Scientist: This site on ketohydroxyglutarate aldolase mixes hydrophobic side chains with charged ones, many of them acidic. How does an antibody Fv cover the greasy parts without stranding the charges?

Target: MKTKWLISVKDDAMDLVVKALKEIGVKDVEALDAIGVVVIVPGNHKIADIKKIDGVLSVEEERDISI

Starting Fv: VH: QVQLVQSGAEVKKPGSSVKVSCKASGGDGVIVEYSWVRQAPGQGLEYLGYILLVLDEIRYNQKFKGRVTITADKSTSTAYMELSSLRSEDTAVYYCARAEKGRDDDKEEAYWGQGTMVTVSS VL: DVVMTQSPLSLPVTLGQPASISCRSSQSLLRSNGNTMLYWFQQRPGQSPRRLIYKASNRDSGVPDRFSGSGSGTDFTLKISRVEAEDVGVYYCMQAFETPHTFGQGTKLEIK

Backbone model:
Amino acid sequence: MKTKWLISVKDDAMDLVVKALKEIGVKDVEALDAIGVVVIVPGNHKIADIKKIDGVLSVEEERDISI
Amino acid sequence: QVQLVQSGAEVKKPGSSVKVSCKASGGDGVIVEYSWVRQAPGQGLEYLGYILLVLDEIRYNQKFKGRVTITADKSTSTAYMELSSLRSEDTAVYYCARAEKGRDDDKEEAYWGQGTMVTVSS
Amino acid sequence: DVVMTQSPLSLPVTLGQPASISCRSSQSLLRSNGNTMLYWFQQRPGQSPRRLIYKASNRDSGVPDRFSGSGSGTDFTLKISRVEAEDVGVYYCMQAFETPHTFGQGTKLEIK
Repeated sequence: MKTKWLISVKDDAMDLVVKALKEIGVKDVEALDAIGVVVIVPGNHKIADIKKIDGVLSVEEERDISI
Repeated sequence: QVQLVQSGAEVKKPGSSVKVSCKASGGDGVIVEYSWVRQAPGQGLEYLGYILLVLDEIRYNQKFKGRVTITADKSTSTAYMELSSLRSEDTAVYYCARAEKGRDDDKEEAYWGQGTMVTVSS
Repeated sequence: DVVMTQSPLSLPVTLGQPASISCRSSQSLLRSNGNTMLYWFQQRPGQSPRRLIYKASNRDSGVPDRFSGSGSGTDFTLKISRVEAEDVGVYYCMQAFETPHTFGQGTKLEIK
């Protein structure tokens, strides 16, 4: 059911991005430090809300990667 | 630049199982998906399912539910597909394909293996 | 499952002339984030498929610029501006909007 988003973050920006995500009300935030990716369930947020966070490089839905 | 090398051709009896491997060399993608697609002789392409490594998410074509198992070993960069309860209509070339994306929003890359012929005959 | 319908199924083309392949989906392939989950593949005789176009209009690395993809919603087109001998093969569209991903039946391109 809930679609996850994969957020790529800038080097050294993981803590900043995670904090910013929580501040705008994203409740499900999982940081994958080793690969610089944050996994979220966006709820009612739009991609634009996430992309404007300082330190975010890209935002993909889990279903947007395919061969 | 990524190369996908699949295991060799197999001849199987009906009712048995086959497991095809797909080893990737190279690749620096952060978000990686392996997909399996088959092609019966003279026919089109048929999607079997995928594994999305970052989430350990696996999804199958419902047509093959219960018969297809897709796994990956991240330490060896190898994906696997196992098809059980083989029938003659499962005779096909089985392809693995890898889609990957780096941390940037710019480019997605996709690579295909050479294919593995699986022949099911009595 | 989403049904993908290609036309024509056989496409003889004179060398140097343009070619156009149509693909229609049984439902919209547009995600709310703006991505259109439509892909084009080329399979040359005896070879594995090769992706040409991802997300409707994006050309893969190393694909000649004579190939272009267009369309939205449910109607999609792959165009080859000037067909070359190396373009012989079968072309497939595929939707990746939902699982299982599904392919069109293929369009066999031949030089006449």

Colleague: We can compare each trial with the reference, the best design so far. All structures and binding effects here are computed, not measured. Numbering runs sequentially along each chain.

Scientist: What do heavy-chain S35N in CDR-H1 and A110S in CDR-H3 do?

Colleague: Predicted affinity decreases. Heavy-chain Asn35 lies against target Ile67 as serine does, and heavy-chain Ser110 adds a hydrogen bond to that residue's backbone, but light-chain Tyr39 loses contact with it. Larger polar groups may disturb the fit there.

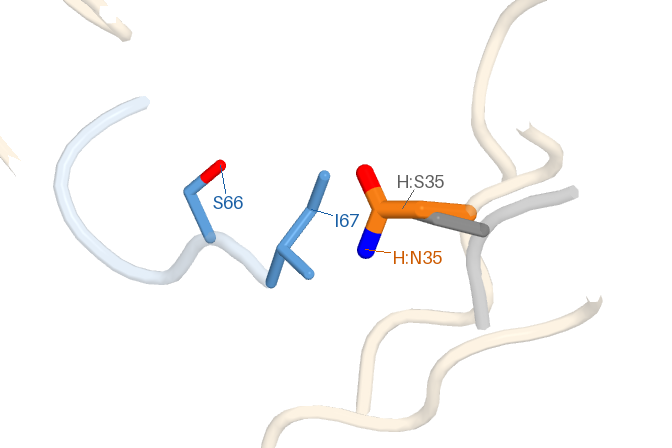
Heavy-chain S35N beside target Ser66 and Ile67, with the old side chain gray, the new one orange and target residues blue. Here and below, any dashes link polar atoms that lie close in one sampled model; the description keeps to bonds found in a majority of the models.

Scientist: And heavy-chain E33Q, in CDR-H1?

Colleague: Predicted binding is stronger, so this becomes the reference. Glutamine keeps glutamate's contact with target Ile65 and adds a hydrogen bond to its backbone. A neutral amide can donate such bonds and is probably easier to bury than a carboxylate.

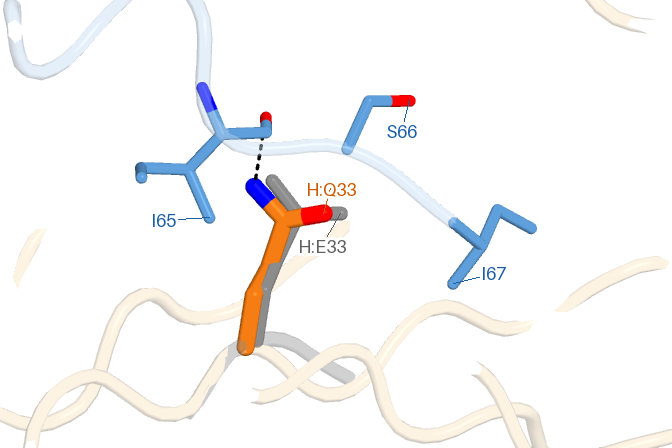
Heavy-chain E33Q with target Ile65, Ser66 and Ile67.

Scientist: What about heavy-chain R103F, in CDR-H3?

Colleague: Predicted affinity is much lower. Arginine forms a salt bridge with target Asp11 and a hydrogen bond to the backbone of target Val9. Phenylalanine can make neither, and resting on target Leu57 apparently does not compensate.

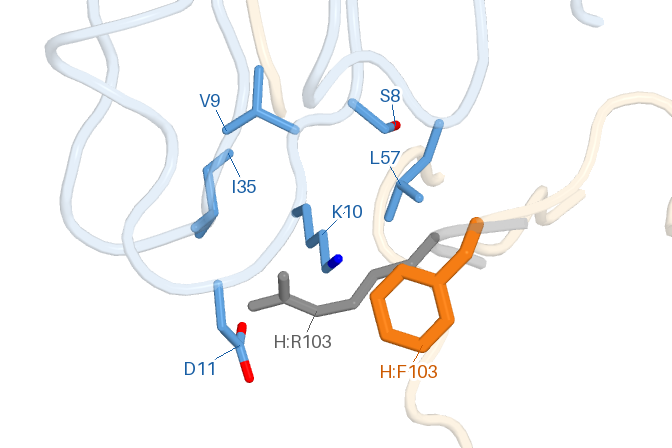
Heavy-chain R103F with target Val9, Asp11 and Leu57.

Scientist: Suppose heavy-chain V54W in CDR-H2 comes with heavy-chain A97E in CDR-H3?

Colleague: Predicted binding is far weaker. Heavy-chain Val54 touches target Leu6, whereas tryptophan meets target Ile35. Heavy-chain Glu97 retains alanine's contact with target Ile67 but puts a charge against hydrocarbon. Either mutation could be responsible.

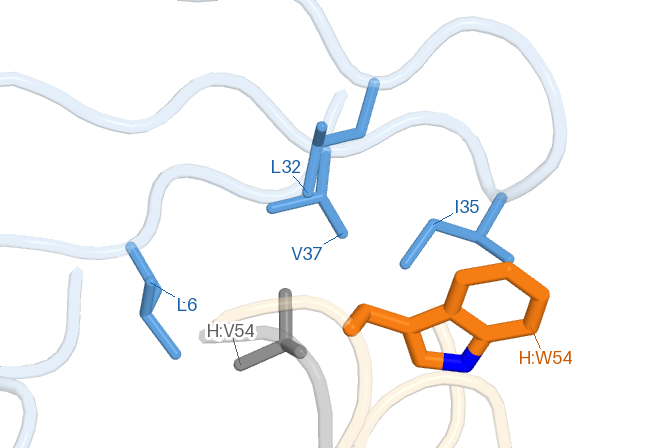
Heavy-chain V54W with target Leu6 and Ile35.

Scientist: How do light-chain K55H in CDR-L2 and H101Q in CDR-L3 fare?

Colleague: The pair lowers predicted affinity. Light-chain His55 bonds to the backbone of target Asp64 but gives up lysine's salt bridge with target Glu60, plausibly a poor trade on an acidic surface. Light-chain residue 101 only grazes target Ser66 either way.

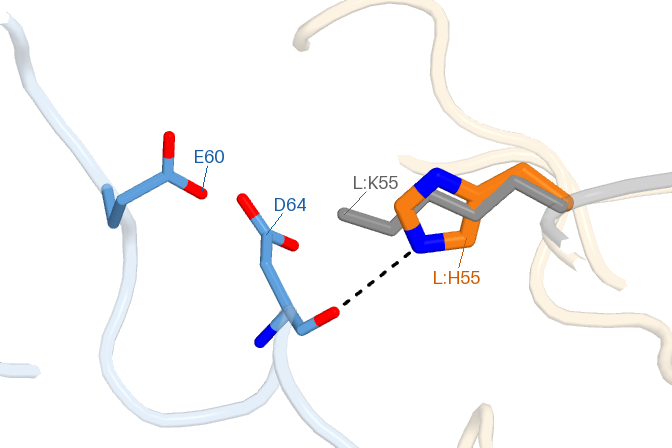
Light-chain K55H with target Glu60 and Asp64.

Scientist: What follows from heavy-chain E108D, in CDR-H3?

Colleague: Predicted affinity increases, and the mutation is kept. Glutamate sits near the likewise negative target Glu60, while the shorter aspartate merely brushes target Ser66. Reduced repulsion is a likely explanation.

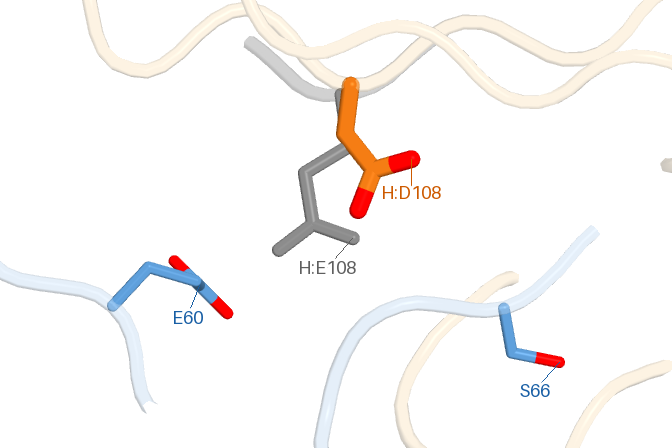
Heavy-chain E108D with target Glu60 and Ser66.

Scientist: And light-chain R31Q, in CDR-L1?

Colleague: Predicted binding is weaker. Glutamine hydrogen-bonds to target Arg63 and Asp64, but arginine's salt bridge with the latter disappears, as does the one between light-chain Lys55 and target Glu60. Those losses seem to outweigh relieving repulsion from target Arg63.

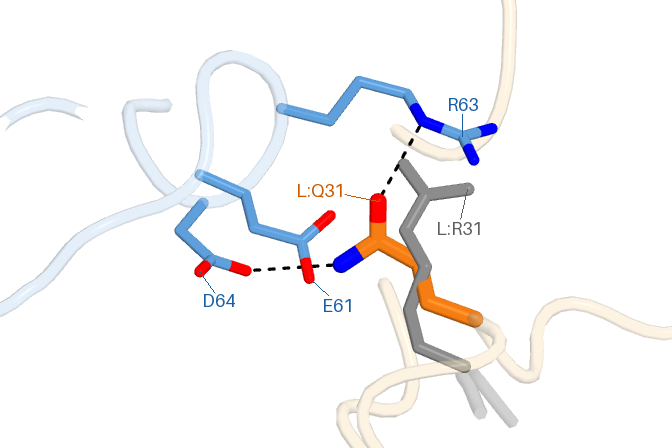
Light-chain R31Q with target Arg63 and Asp64.

Scientist: What of heavy-chain V30W in CDR-H1 with light-chain N35H in CDR-L1?

Colleague: Together they give lower predicted affinity. Tryptophan spreads over target Leu6, Ile7, Ser8 and Val37, a surface valine hardly reaches, and histidine preserves asparagine's hydrogen bond to target Asp64. These contacts do not explain the decline.

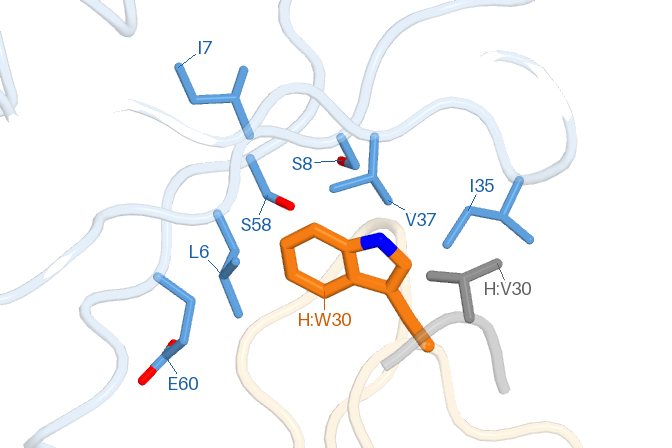
Heavy-chain V30W with target Leu6, Ile7, Ser8 and Val37.

Scientist: What happens with heavy-chain R98S, in CDR-H3?

Colleague: Predicted affinity decreases sharply. Both side chains only skim target Ile67, but heavy-chain Ile31 and Gln33 lose their packing against target Ile65. The arginine may support the loops' shape.

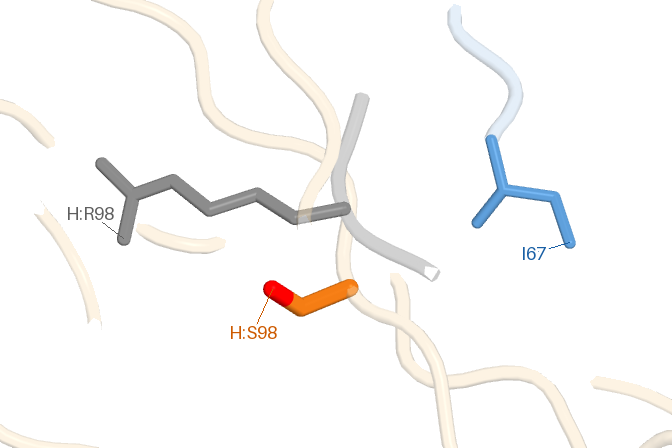
Heavy-chain R98S with target Ile67.

Scientist: And heavy-chain R103K together with light-chain M37Y, in CDR-L1?

Colleague: Weaker binding is predicted. Lysine keeps arginine's bonds to target Val9 and Asp11. Tyrosine adds a hydrogen bond to target Asp64, which methionine simply touches, but light-chain Arg31 and Asn33 lose their polar links to that aspartate. The ring may disrupt this network, though the trial does not isolate it.

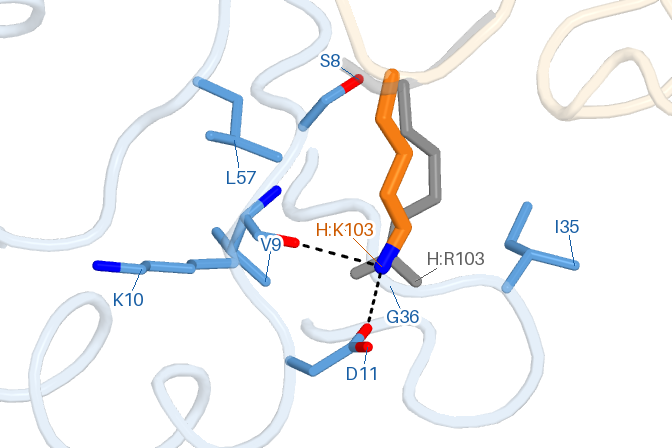
Heavy-chain R103K with target Ser8, Val9, Asp11 and Leu57.

Scientist: How about heavy-chain E57R in CDR-H2 with light-chain A96S in CDR-L3?

Colleague: Predicted affinity is essentially unchanged, so the reference stays. Arginine replaces repulsion from target Glu62 with a salt bridge, but approaches the positive target Lys4, so the effects may cancel. Light-chain residue 96 remains marginal to the interface.

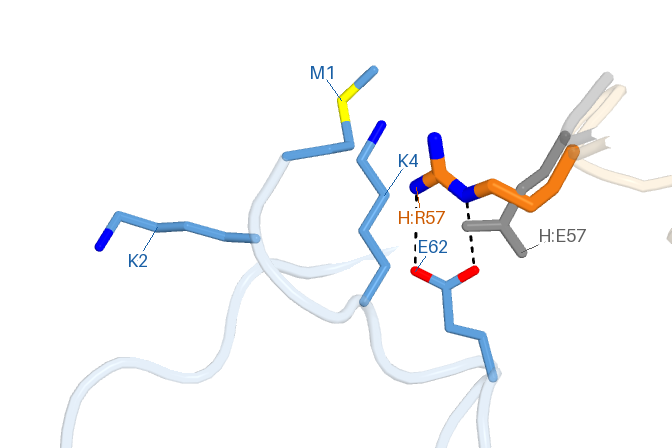
Heavy-chain E57R with target Lys4 and Glu62.

Scientist: What comes of heavy-chain D106G in CDR-H3 plus light-chain M37L?

Colleague: Predicted affinity is higher, and both enter the reference. Leucine lies against target Asp64 as methionine does. Glycine comes just within reach of target Ser8, Leu57 and Ser58, whereas aspartate has no stable contact. The loop may resettle: heavy-chain Lys101 gains target Ser58, while heavy-chain Arg103 releases target Val9 and Asp11. Neither mutation can be credited alone.

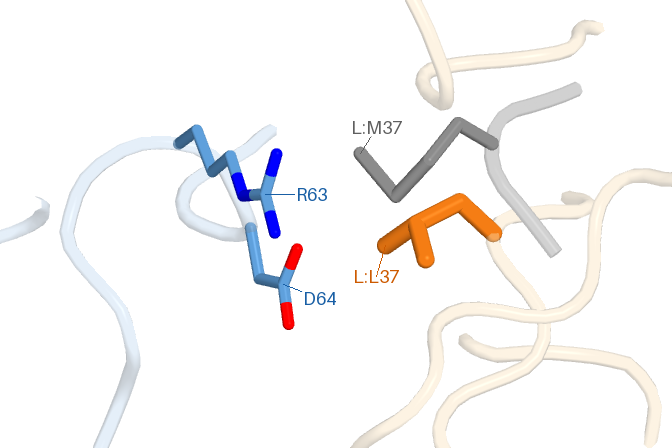
Light-chain M37L with target Arg63 and Asp64.

Scientist: And heavy-chain A99Y, in CDR-H3?

Colleague: That weakens predicted binding. Tyrosine extends alanine's contact with target Ile67 to target Ile65 and Ser66, but heavy-chain Ile31 loses target Ile65, and light-chain Asn33 stops packing against target Glu61. The ring may crowd the interface.

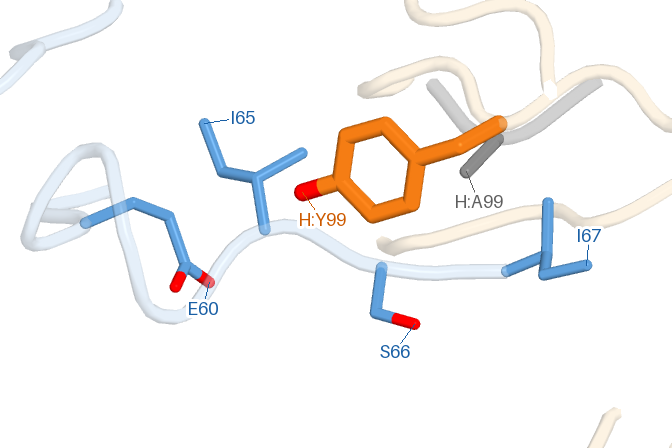
Heavy-chain A99Y with target Ile65, Ser66 and Ile67.

Scientist: What if heavy-chain A97E accompanies light-chain N33T, in CDR-L1?

Colleague: Predicted affinity is far lower. Threonine keeps asparagine's contacts with target Ile47 and Asp64 but loses the packing and hydrogen bond with target Glu61. Glutamate again abuts target Ile67. Both trials containing A97E fare badly, which suggests a cost for burying charge without isolating it.

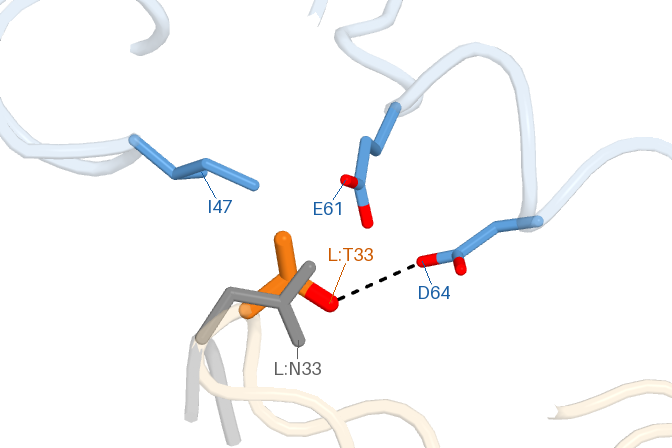
Light-chain N33T with target Ile47, Glu61 and Asp64.

Scientist: How does heavy-chain D105Y in CDR-H3 do with light-chain N35H?

Colleague: Predicted binding is weaker. Aspartate scarcely reaches the target, while tyrosine covers target Leu6, Ser8 and Ser58 through Glu60. However, heavy-chain Lys101 loses its salbridge with target Glu60, a possible cost. Histidine still bonds to target Asp64, and its share is unclear.

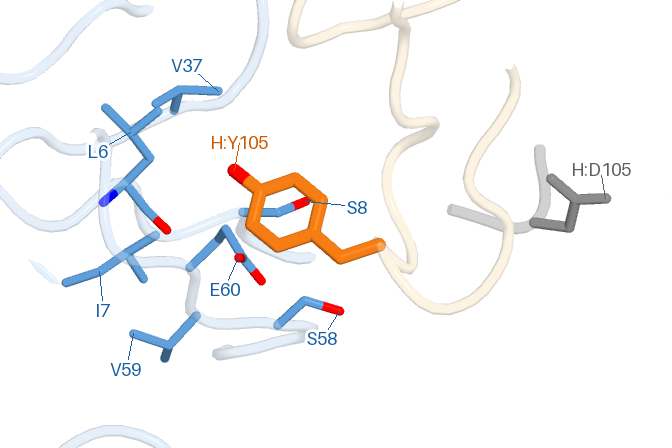
Heavy-chain D105Y with target Leu6, Ser8 and Glu60, the old binder overlaid on the new pose.

Scientist: And light-chain R31W?

Colleague: A large decrease in affinity is predicted. Tryptophan lies against target Glu61 and Arg63 and hydrogen-bonds to the former, but forfeits the salt bridge with target Asp64. As with glutamine, the missing positive charge probably matters.

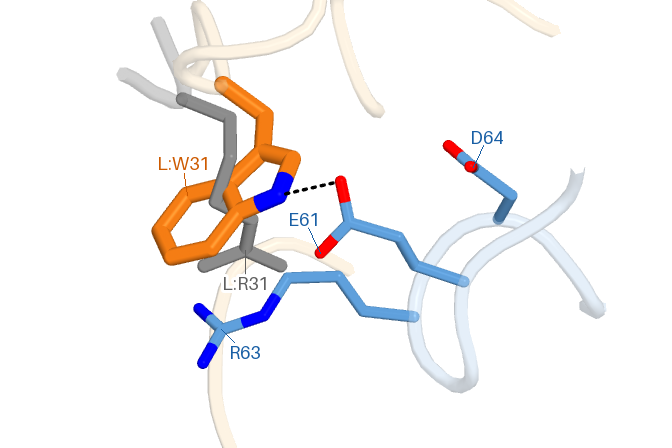
Light-chain R31W with target Glu61, Arg63 and Asp64.

Scientist: What does heavy-chain Q33L do?

Colleague: It lowers predicted affinity. Leucine touches target Ile65 and Ser66 but cannot make glutamine's hydrogen bond to the backbone. Glutamate lacks that bond too, suggesting that the amide offers more than neutrality.

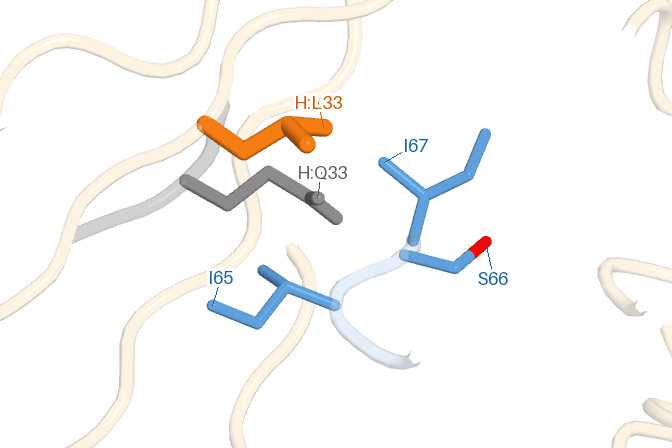
Heavy-chain Q33L with target Ile65 and Ser66.

Scientist: And heavy-chain G106S?

Colleague: Predicted binding is weaker. Serine loses glycine's glancing contacts, and heavy-chain Val30 and Ile31 leave target Val37, although heavy-chain Arg103 regains its bonds. Glycine may permit a loop shape that both serine and aspartate disfavor.

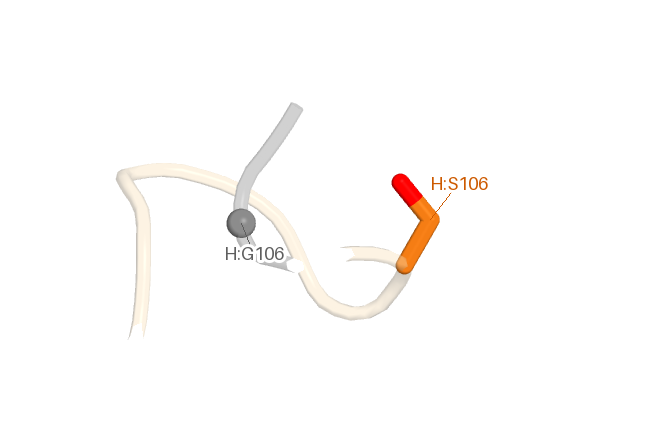
Heavy-chain G106S, the old binder overlaid on the new pose, with no target residue near enough to draw.

Scientist: Which design comes out best overall?

Colleague: The one carrying heavy-chain E33Q, D106G and E108D with light-chain M37L. Its predicted binding is far stronger than the starting design's, and its interface is modelled with confidence.

Final Fv: VH: QVQLVQSGAEVKKPGSSVKVSCKASGGDGVIVQYSWVRQAPGQGLEYLGYILLVLDEIRYNQKFKGRVTITADKSTSTAYMELSSLRSEDTAVYYCARAEKGRDDGKDEAYWGQGTMVTVSS VL: DVVMTQSPLSLPVTLGQPASISCRSSQSLLRSNGNTLLYWFQQRPGQSPRRLIYKASNRDSGVPDRFSGSGSGTDFTLKISRVEAEDVGVYYCMQAFETPHTFGQGTKLEIK

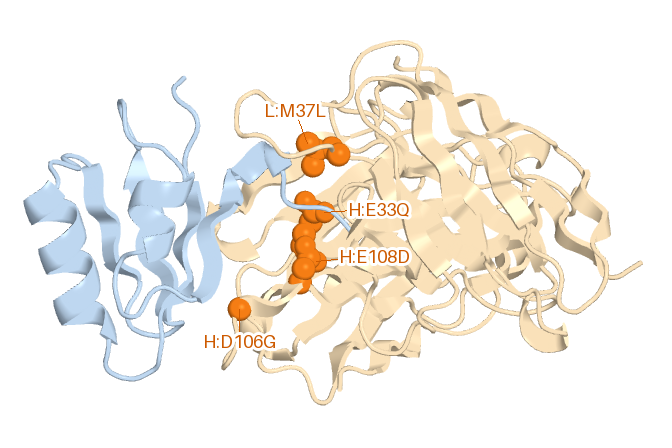
The final complex, with the target pale blue, the binder pale orange and mutated side chains as orange spheres.

Scientist: So what does this target want from a binder?

Colleague: The predictions favor a snug enclosure for target Ile67, with small side chains at heavy-chain 35, 97, 99 and 110 beside the aromatic heavy-chain Trp112 and light-chain Tyr39. They favor an amide at heavy-chain 33 for the backbone of target Ile65, and aliphatic residues at heavy-chain 30, 31, 54 and 55 over the patch around target Leu6 and Val37.

For the acids, they favor heavy-chain Lys101 and light-chain Lys55 facing target Glu60, and light-chain Arg31, Asn33 and Asn35 around target Asp64. In heavy-chain CDR-H3, they prefer Arg98, Gly106, Arg103 even though its bonds come and go, and the shorter Asp108 even though it ends up near target Glu60.

They discourage charge against target Ile67, sacrificing salt bridges to target Glu60 or Asp64, and adding large aromatics just to cover more surface.